Student: Which surface of the target, a DUF5666 domain-containing protein from Chloracidobacterium, does this nanobody cover?

The target sequence is: MLFGKKPKKSATLLEYGTVTGEVTGANELRTPEGKVYRLFENPIHLKDTEPRPLDVSARLGTTIKVAGSVGSDTIYEAKLVTS

The starting binder is: EVQLQASGGGLVQPGGSLRLSCAASGIISNVFRESWYRQAPGKQREVVATIYDTGTAAYQDSVEGRFTISRDMAKNTVYLQMNSLKPEDTAVYFCNAVYDDDDGEQYWGQGTQVTVSS

Predicted starting complex, target first:
Amino acid sequence: MLFGKKPKKSATLLEYGTVTGEVTGANELRTPEGKVYRLFENPIHLKDTEPRPLDVSARLGTTIKVAGSVGSDTIYEAKLVTS
Amino acid sequence: EVQLQASGGGLVQPGGSLRLSCAASGIISNVFRESWYRQAPGKQREVVATIYDTGTAAYQDSVEGRFTISRDMAKNTVYLQMNSLKPEDTAVYFCNAVYDDDDGEQYWGQGTQVTVSS
């Protein structure tokens, strides 16, 4: 319901972190535990932003590390960790 | 390379206020986000508030309307203004920063104790 929406400054609060896993799709990562994350470059705090998937298709089948704001099945502000 | 120094904790009665400060020093890149976390005895550390490089803030539901996160760019300092404090807010508070060029690395300050008790 629109009536239940929080003010714009009440953006979703997620912890920042890193996730390591295998690239299983163009913007998809699977952890060793079998958990799958979708990867988006989108800022979590700009909720009206059009989706911008982090394209990791060049790394398909490899293990990568991704940093960002970690939700239940999605990483926002996602970027590759290269070190 | 970046060091964060948190301060401002103390003992306060319910309904009182405290202002926490987190000063950054060292080689400082462009900030992406800065956060306050807290950890009560026997509980997992939890994020309480985050401010982004755009100035947009996000808050845990339990503190929204009572806590305000802000940043002084000139001083490289982030604040947490805590009003209407409750015993449930008792915890060690930690500041955290993430910078654009640090490959996902997080920087943590030492904790500052906040105790809300009559």

Tutor: It covers strand residues around the target's Tyr16 and Ser69, plus loops carrying Leu13, His45 and the stretch from Glu77 to Ser83. Numbering is sequential along each chain, with no antibody scheme. All structures and binding effects here are computed rather than measured.

Student: Call the best design so far the template. Is p.Ala58Met deleterious to binding?

Tutor: No, it is predicted to be advantageous. In CDR2, alanine rests against the target's Ala11 and Leu13. Methionine keeps both and also reaches Ile44 and His45, so the longer side chain probably fills this largely hydrophobic patch better. Although binder Glu64 loses a hydrogen bond to target Ser10, this mutant becomes the template.

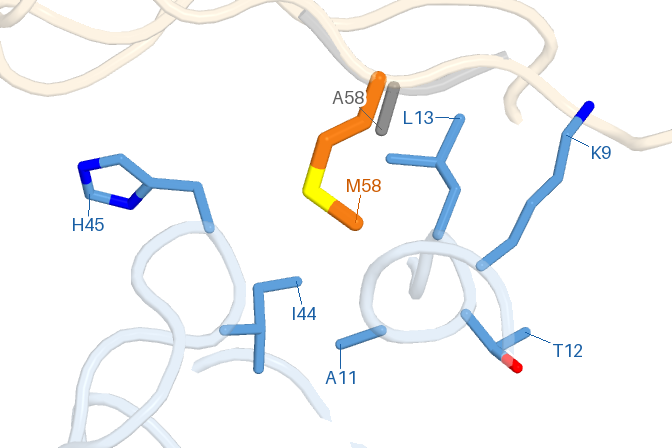
Position 58 in p.Ala58Met, with the old side chain gray, the new one orange, and target residues including Ala11, Leu13, Ile44 and His45 blue. Throughout, dashed lines are the polar contacts of just the one model drawn; the description keeps to bonds found in a majority of the models.

Student: What is the impact of p.Asp103Leu + p.Gly104Val on binding strength?

Tutor: Predicted strength decreases sharply. In CDR3, Val104 gains packing against the target's Tyr16, Ala67, Lys79 and Val81, but Leu103 gives up aspartate's hydrogen bonds to Thr82 and Ser83. Binder Gln106 also loses its bond to the target's Tyr16 backbone. The polar losses may outweigh the added packing, though neither change is tested alone.

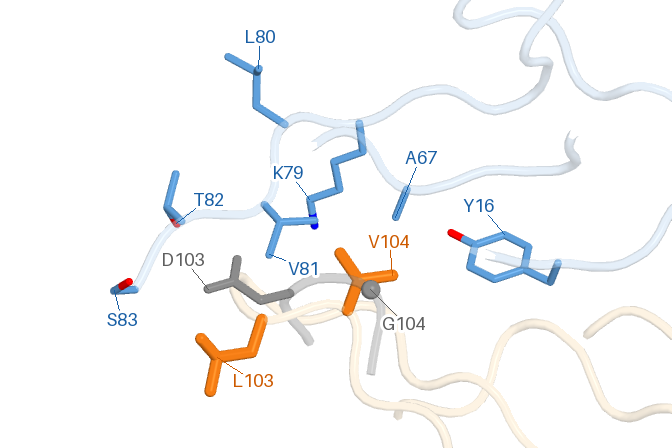
Changes p.Asp103Leu + p.Gly104Val beside target Tyr16, Ala67 and Lys79 through Ser83.

Student: Suppose p.Phe32Arg + p.Tyr52Phe were introduced. What would happen to binding?

Tutor: Probably little change, by prediction, so the template stays. Arg32 in CDR1 gains hydrogen bonds to the target's Tyr16 and Glu77 backbone, but sits near the like charge of Lys79. Phe52 in CDR2 keeps ring packing while losing the hydroxyl's bond to target Glu77. Gains and losses may cancel.

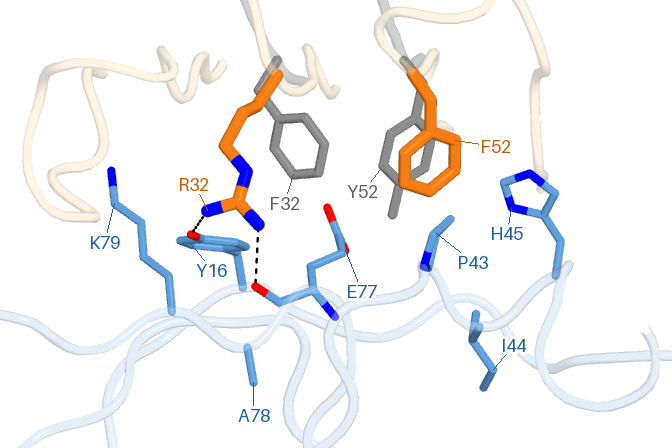
Changes p.Phe32Arg + p.Tyr52Phe near target Tyr16, Pro43, His45, Glu77 and Lys79.

Student: How does p.Thr54Ile + p.Gln106Leu stack up against the template?

Tutor: Far behind it in predicted binding. In the template, Thr54 only grazes target His45, while Gln106 lies against target Tyr16 and bonds to its backbone. Leucine's side chain cannot make that bond, but the mutant has no reliably modelled placement, so its contacts cannot explain the result.

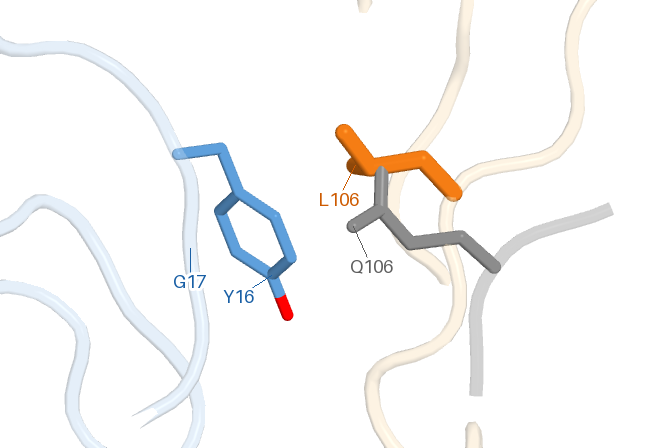
The p.Gln106Leu site with target Tyr16 and Gly17.

Student: Is p.Phe32Leu + p.Thr56Tyr deleterious?

Tutor: No, the prediction is favorable, and both changes enter the template. Leu32 largely gives up phenylalanine's contact with target Glu77. Tyr56 in CDR2 lies against target His45, as threonine does. A ring may offer that histidine a broader surface, but this pair alone cannot assign the credit.

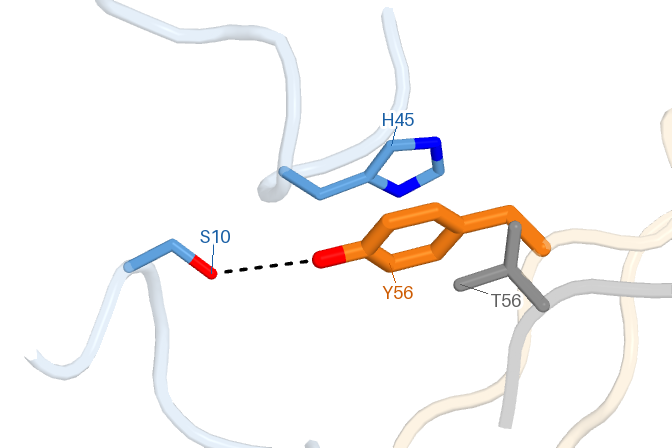
The p.Thr56Tyr site with target Ser10 and His45.

Student: Identify the impact of p.Arg33Val on binding strength.

Tutor: Computed strength falls steeply. Arg33 in CDR1 hydrogen-bonds to the target's Leu14 backbone and Ser69, forms a salt bridge with Glu77 and leans on Tyr16. Valine keeps only the Tyr16 contact, presumably because it lacks the reach and the charged tip that tie these sites together.

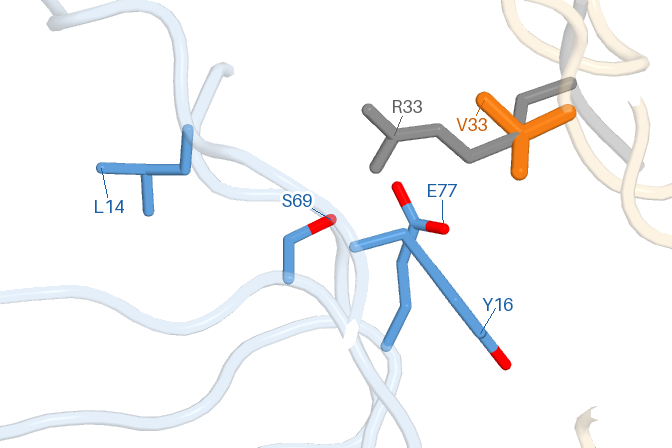
Change p.Arg33Val among target Leu14, Tyr16, Ser69 and Glu77.

Student: What would happen with p.Tyr52Asp?

Tutor: Binding would be expected to weaken greatly. Tyrosine nestles against the target's Pro43, His45 and Glu77 and hydrogen-bonds to that glutamate. Aspartate loses all this and puts a negative charge near Glu77, which probably repels it.

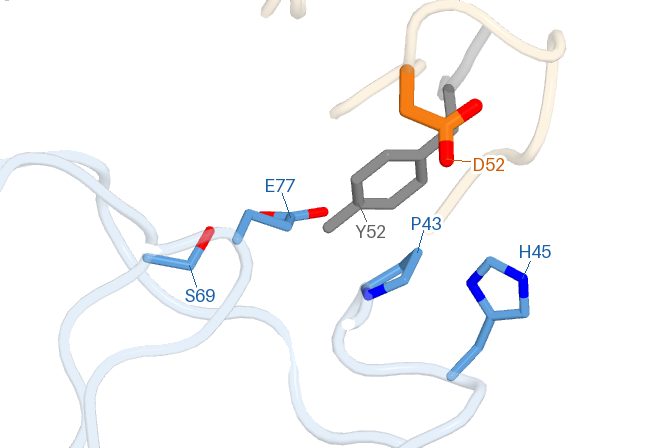
Change p.Tyr52Asp facing target Pro43, His45, Ser69 and Glu77.

Student: How does p.Tyr52Phe + p.Asp100Ser compare with the template?

Tutor: It is predicted to fall far behind. Phe52 still touches the target's His45 and Glu77 but loses Pro43 and the hydrogen bond. Ser100 gains a backbone bond to target Lys79, which aspartate scarcely meets. The missing hydroxyl may matter, yet Phe52 is tolerated alongside Arg32 in the earlier mutant, so it cannot simply take the blame.

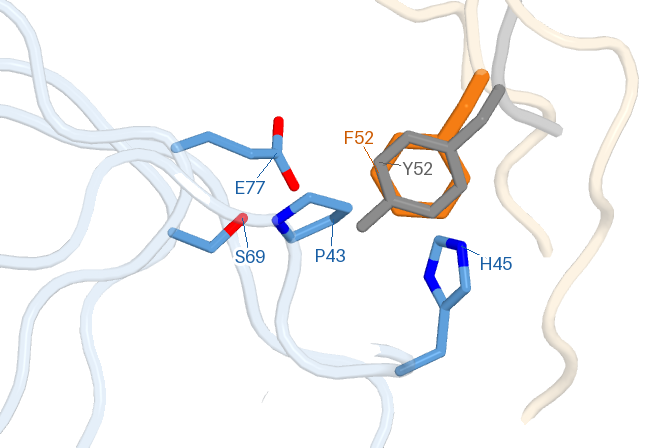
The p.Tyr52Phe site with target Pro43, His45, Ser69 and Glu77.

Student: Is p.Tyr56Glu deleterious to binding?

Tutor: Yes, severely so in the prediction. Glutamate still touches target His45 and even adds a hydrogen bond to it, so the contacts do not explain the drop. Losing the ring, or partly burying a charge, may cost more than the bond returns.

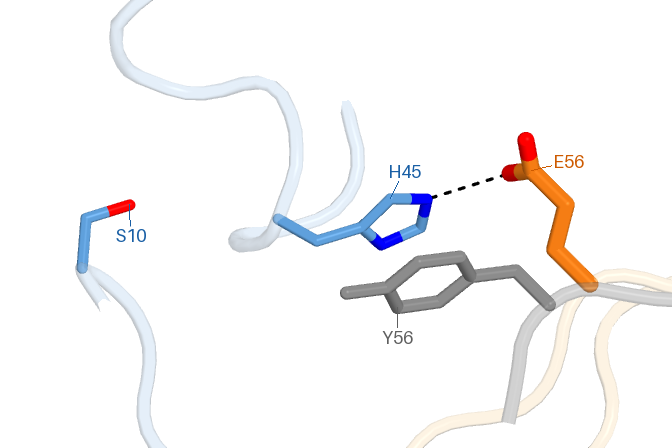
Change p.Tyr56Glu beside target Ser10 and His45.

Student: What impact does p.Gln106Leu have by itself?

Tutor: Modelled binding strength decreases. Leucine in CDR3 stays against target Tyr16 but loses glutamine's hydrogen bond to its backbone, and binder Arg33 loses its bond to target Leu14. New contacts with the target's Lys65 and Lys79 apparently do not compensate, suggesting that packing alone is insufficient here.

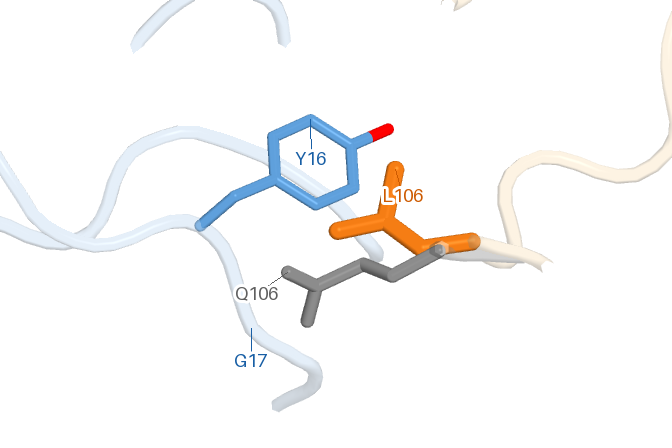
Change p.Gln106Leu next to target Tyr16 and Gly17.

Student: Suppose the binder carried p.Tyr56Phe. What then?

Tutor: Hardly any difference is predicted, and the template keeps tyrosine. Either ring rests on target His45, which suggests that the hydroxyl contributes little.

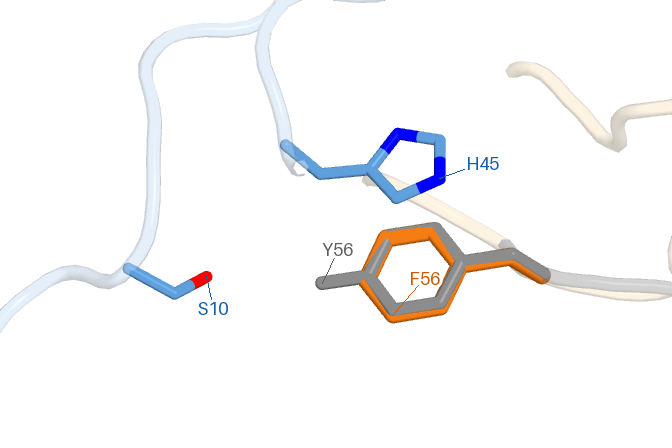
Change p.Tyr56Phe with target Ser10 and His45.

Student: Where does p.Asp102Gly + p.Gln106Arg stand against the template?

Tutor: Far behind on computed binding. Arg106 keeps glutamine's contacts with target Tyr16 and adds a salt bridge to Glu15, while Gly102 turns a faint contact with target Lys79 into a backbone bond. However, binder Arg33 and Asp103 lose their bonds to the backbones of target Leu14 and Thr82, respectively. Those losses, or a floppier loop with glycine, might be responsible.

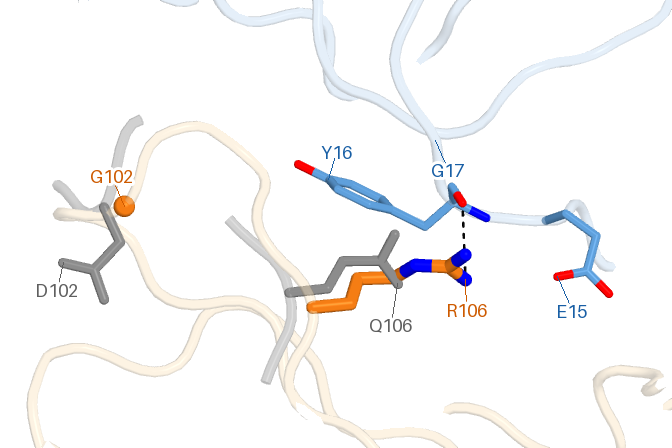
Changes p.Asp102Gly + p.Gln106Arg with target Glu15, Tyr16 and Gly17.

Student: Does p.Tyr52Thr harm binding?

Tutor: Yes, the predicted harm is large. Threonine makes no lasting contact where tyrosine spans the target's Pro43, His45 and Glu77. Since threonine is uncharged, repulsion is apparently not needed to spoil this site; losing the ring's reach seems enough.

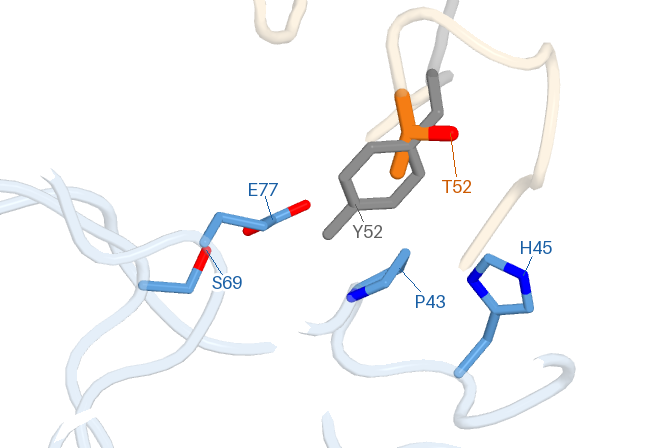
Change p.Tyr52Thr near target Pro43, His45, Ser69 and Glu77.

Student: Identify the effect of p.Tyr52Pro on binding strength.

Tutor: It drops greatly in the prediction. Proline merely brushes the target's His45 and Glu77, without tyrosine's hydrogen bond. Binder Thr54 picks up contacts with His45, but binder Met58 leaves the target's Ala11 and Leu13, hinting that proline also shifts how CDR2 sits.

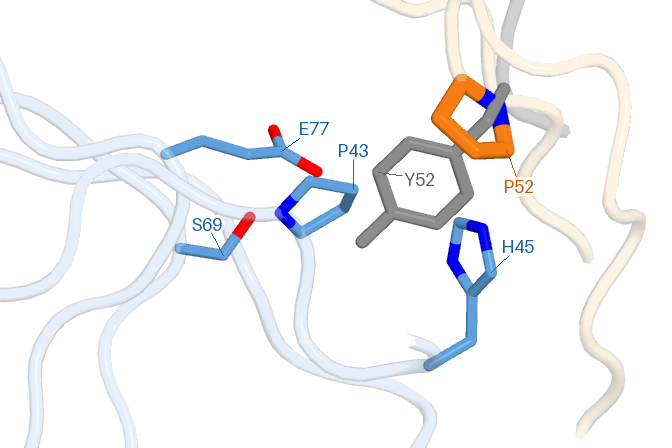
Change p.Tyr52Pro with target Pro43, His45, Ser69 and Glu77.

Student: What if p.Tyr56Ile + p.Asp102Asn were introduced?

Tutor: Binding would probably weaken, the prediction says. Ile56 still meets target His45, without a ring, and Asn102, like aspartate, only skims the target. Binder Asp103 loses its hold on target Val81 and Thr82. The result fits an aromatic preference at 56, though either change could contribute.

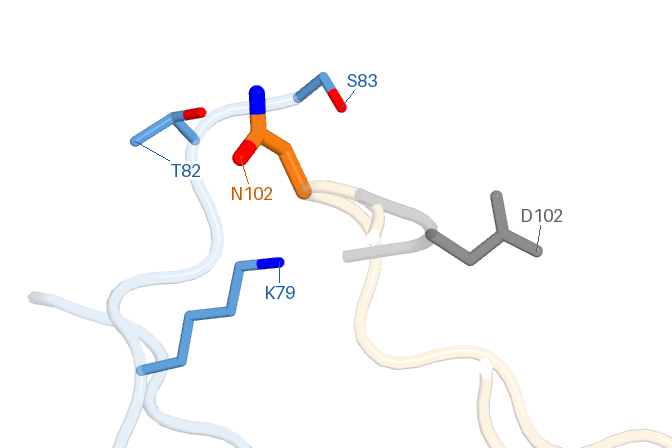
The p.Asp102Asn site, with the old binder laid onto the new pose, near target Lys79, Thr82 and Ser83.

Student: How does p.Asp100Tyr stack up?

Tutor: Roughly level in predicted binding, so it is not kept. Aspartate hardly reaches target Lys79, and tyrosine bonds to it only through the binder's backbone. The ring seems to find nothing useful to do.

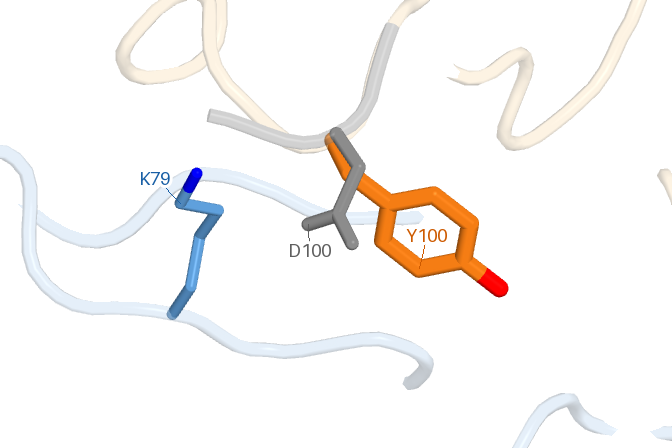
Change p.Asp100Tyr beside target Lys79.

Student: Is p.Asp101Thr deleterious?

Tutor: No, it is computed to be advantageous, and this mutant becomes the template. A marginal contact with target Lys79 becomes a hydrogen bond from Thr101's backbone. The binder's Asp100 and Asp102 gain salt bridges to that lysine, and Asp102 pairs backbone to backbone with target Thr82, while binder Asp103 releases Val81 and Thr82. The benefit probably comes from CDR3 settling differently, more than from threonine's own side chain touching anything.

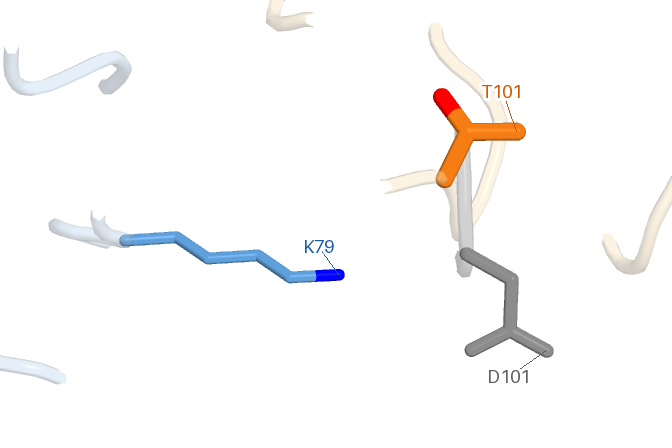
Change p.Asp101Thr beside target Lys79.

Student: What is the impact of p.Arg33His + p.Asp103Tyr?

Tutor: Predicted binding strength decreases. His33 touches the target's Tyr16 and hydrogen-bonds to Glu77, but lacks arginine's salt bridge and its bonds to Leu14 and Ser69. Tyr103 trades a backbone bond to target Ser83 for packing against Thr82 and Ser83. The thinner network at 33 is a plausible cause, echoing the valine mutant, but is not isolated here.

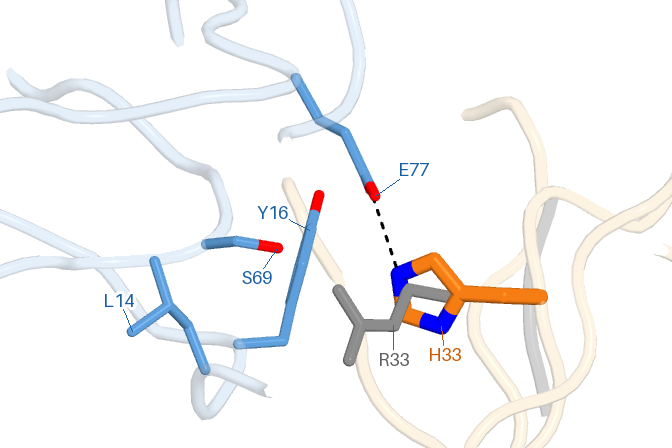
The p.Arg33His site among target Leu14, Tyr16, Ser69 and Glu77.

Student: Suppose p.Tyr56Phe were made in this template. What would happen?

Tutor: Again little change is expected, and tyrosine stays. Phenylalanine preserves the contact with target His45, supporting the idea that the ring is the useful part.

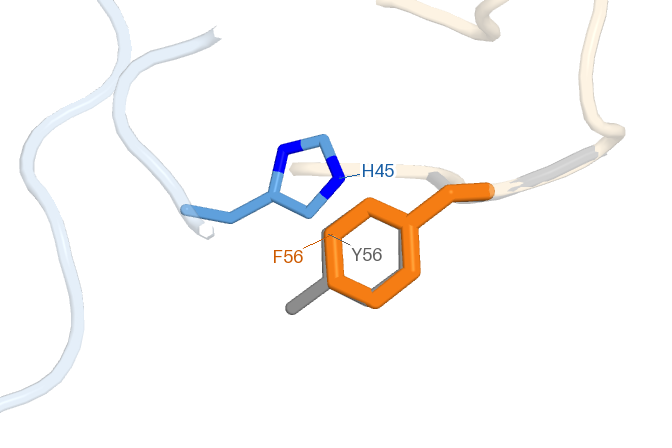
Change p.Tyr56Phe against target His45.

Student: Which design comes out best overall?

Tutor: The one carrying p.Phe32Leu + p.Thr56Tyr + p.Ala58Met + p.Asp101Thr. It is predicted to bind far better than the starting binder, and its interface is modelled with confidence.

Its sequence is: EVQLQASGGGLVQPGGSLRLSCAASGIISNVLRESWYRQAPGKQREVVATIYDTGYAMYQDSVEGRFTISRDMAKNTVYLQMNSLKPEDTAVYFCNAVYDTDDGEQYWGQGTQVTVSS

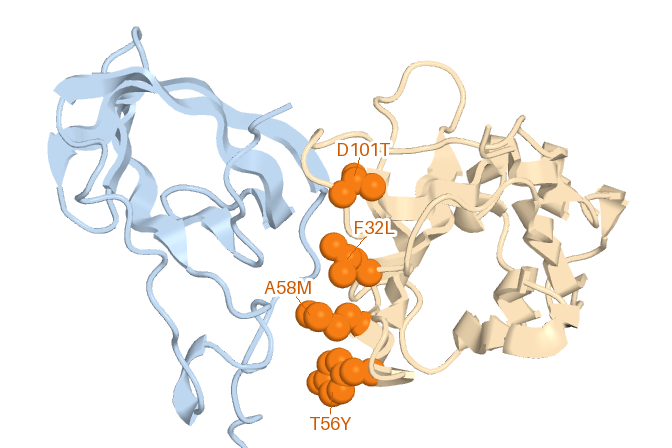
The whole final complex, with the target pale blue, the binder pale orange and side chains that differ from the start as orange spheres.

Student: So what does this target want from a binder?

Tutor: The predictions favor long polar side chains around the target's Tyr16: arginine at binder position 33, linking Leu14, Ser69 and Glu77, and glutamine at 106, bonding to the Tyr16 backbone. In CDR2 they favor tyrosine at 52 against the target's Pro43, His45 and Glu77, tyrosine or phenylalanine at 56 against His45, and methionine at 58 on the hydrophobic patch of Ala11, Leu13 and Ile44.

In CDR3 they favor threonine at 101 between aspartates that pair with target Lys79, while the loop's backbone bonds to the target's Thr82 and Ser83. The binder's Tyr37, Val47, Asp61, Glu64 and Val98 also make contacts, but no mutant tests them.

The predictions argue against shortening Arg33, placing a small, acidic or proline residue at 52, putting glutamate at 56, or swapping Gln106 for leucine. They also caution against judging a change by its new contacts alone, since several mutants that add a bond while losing established ones come out behind.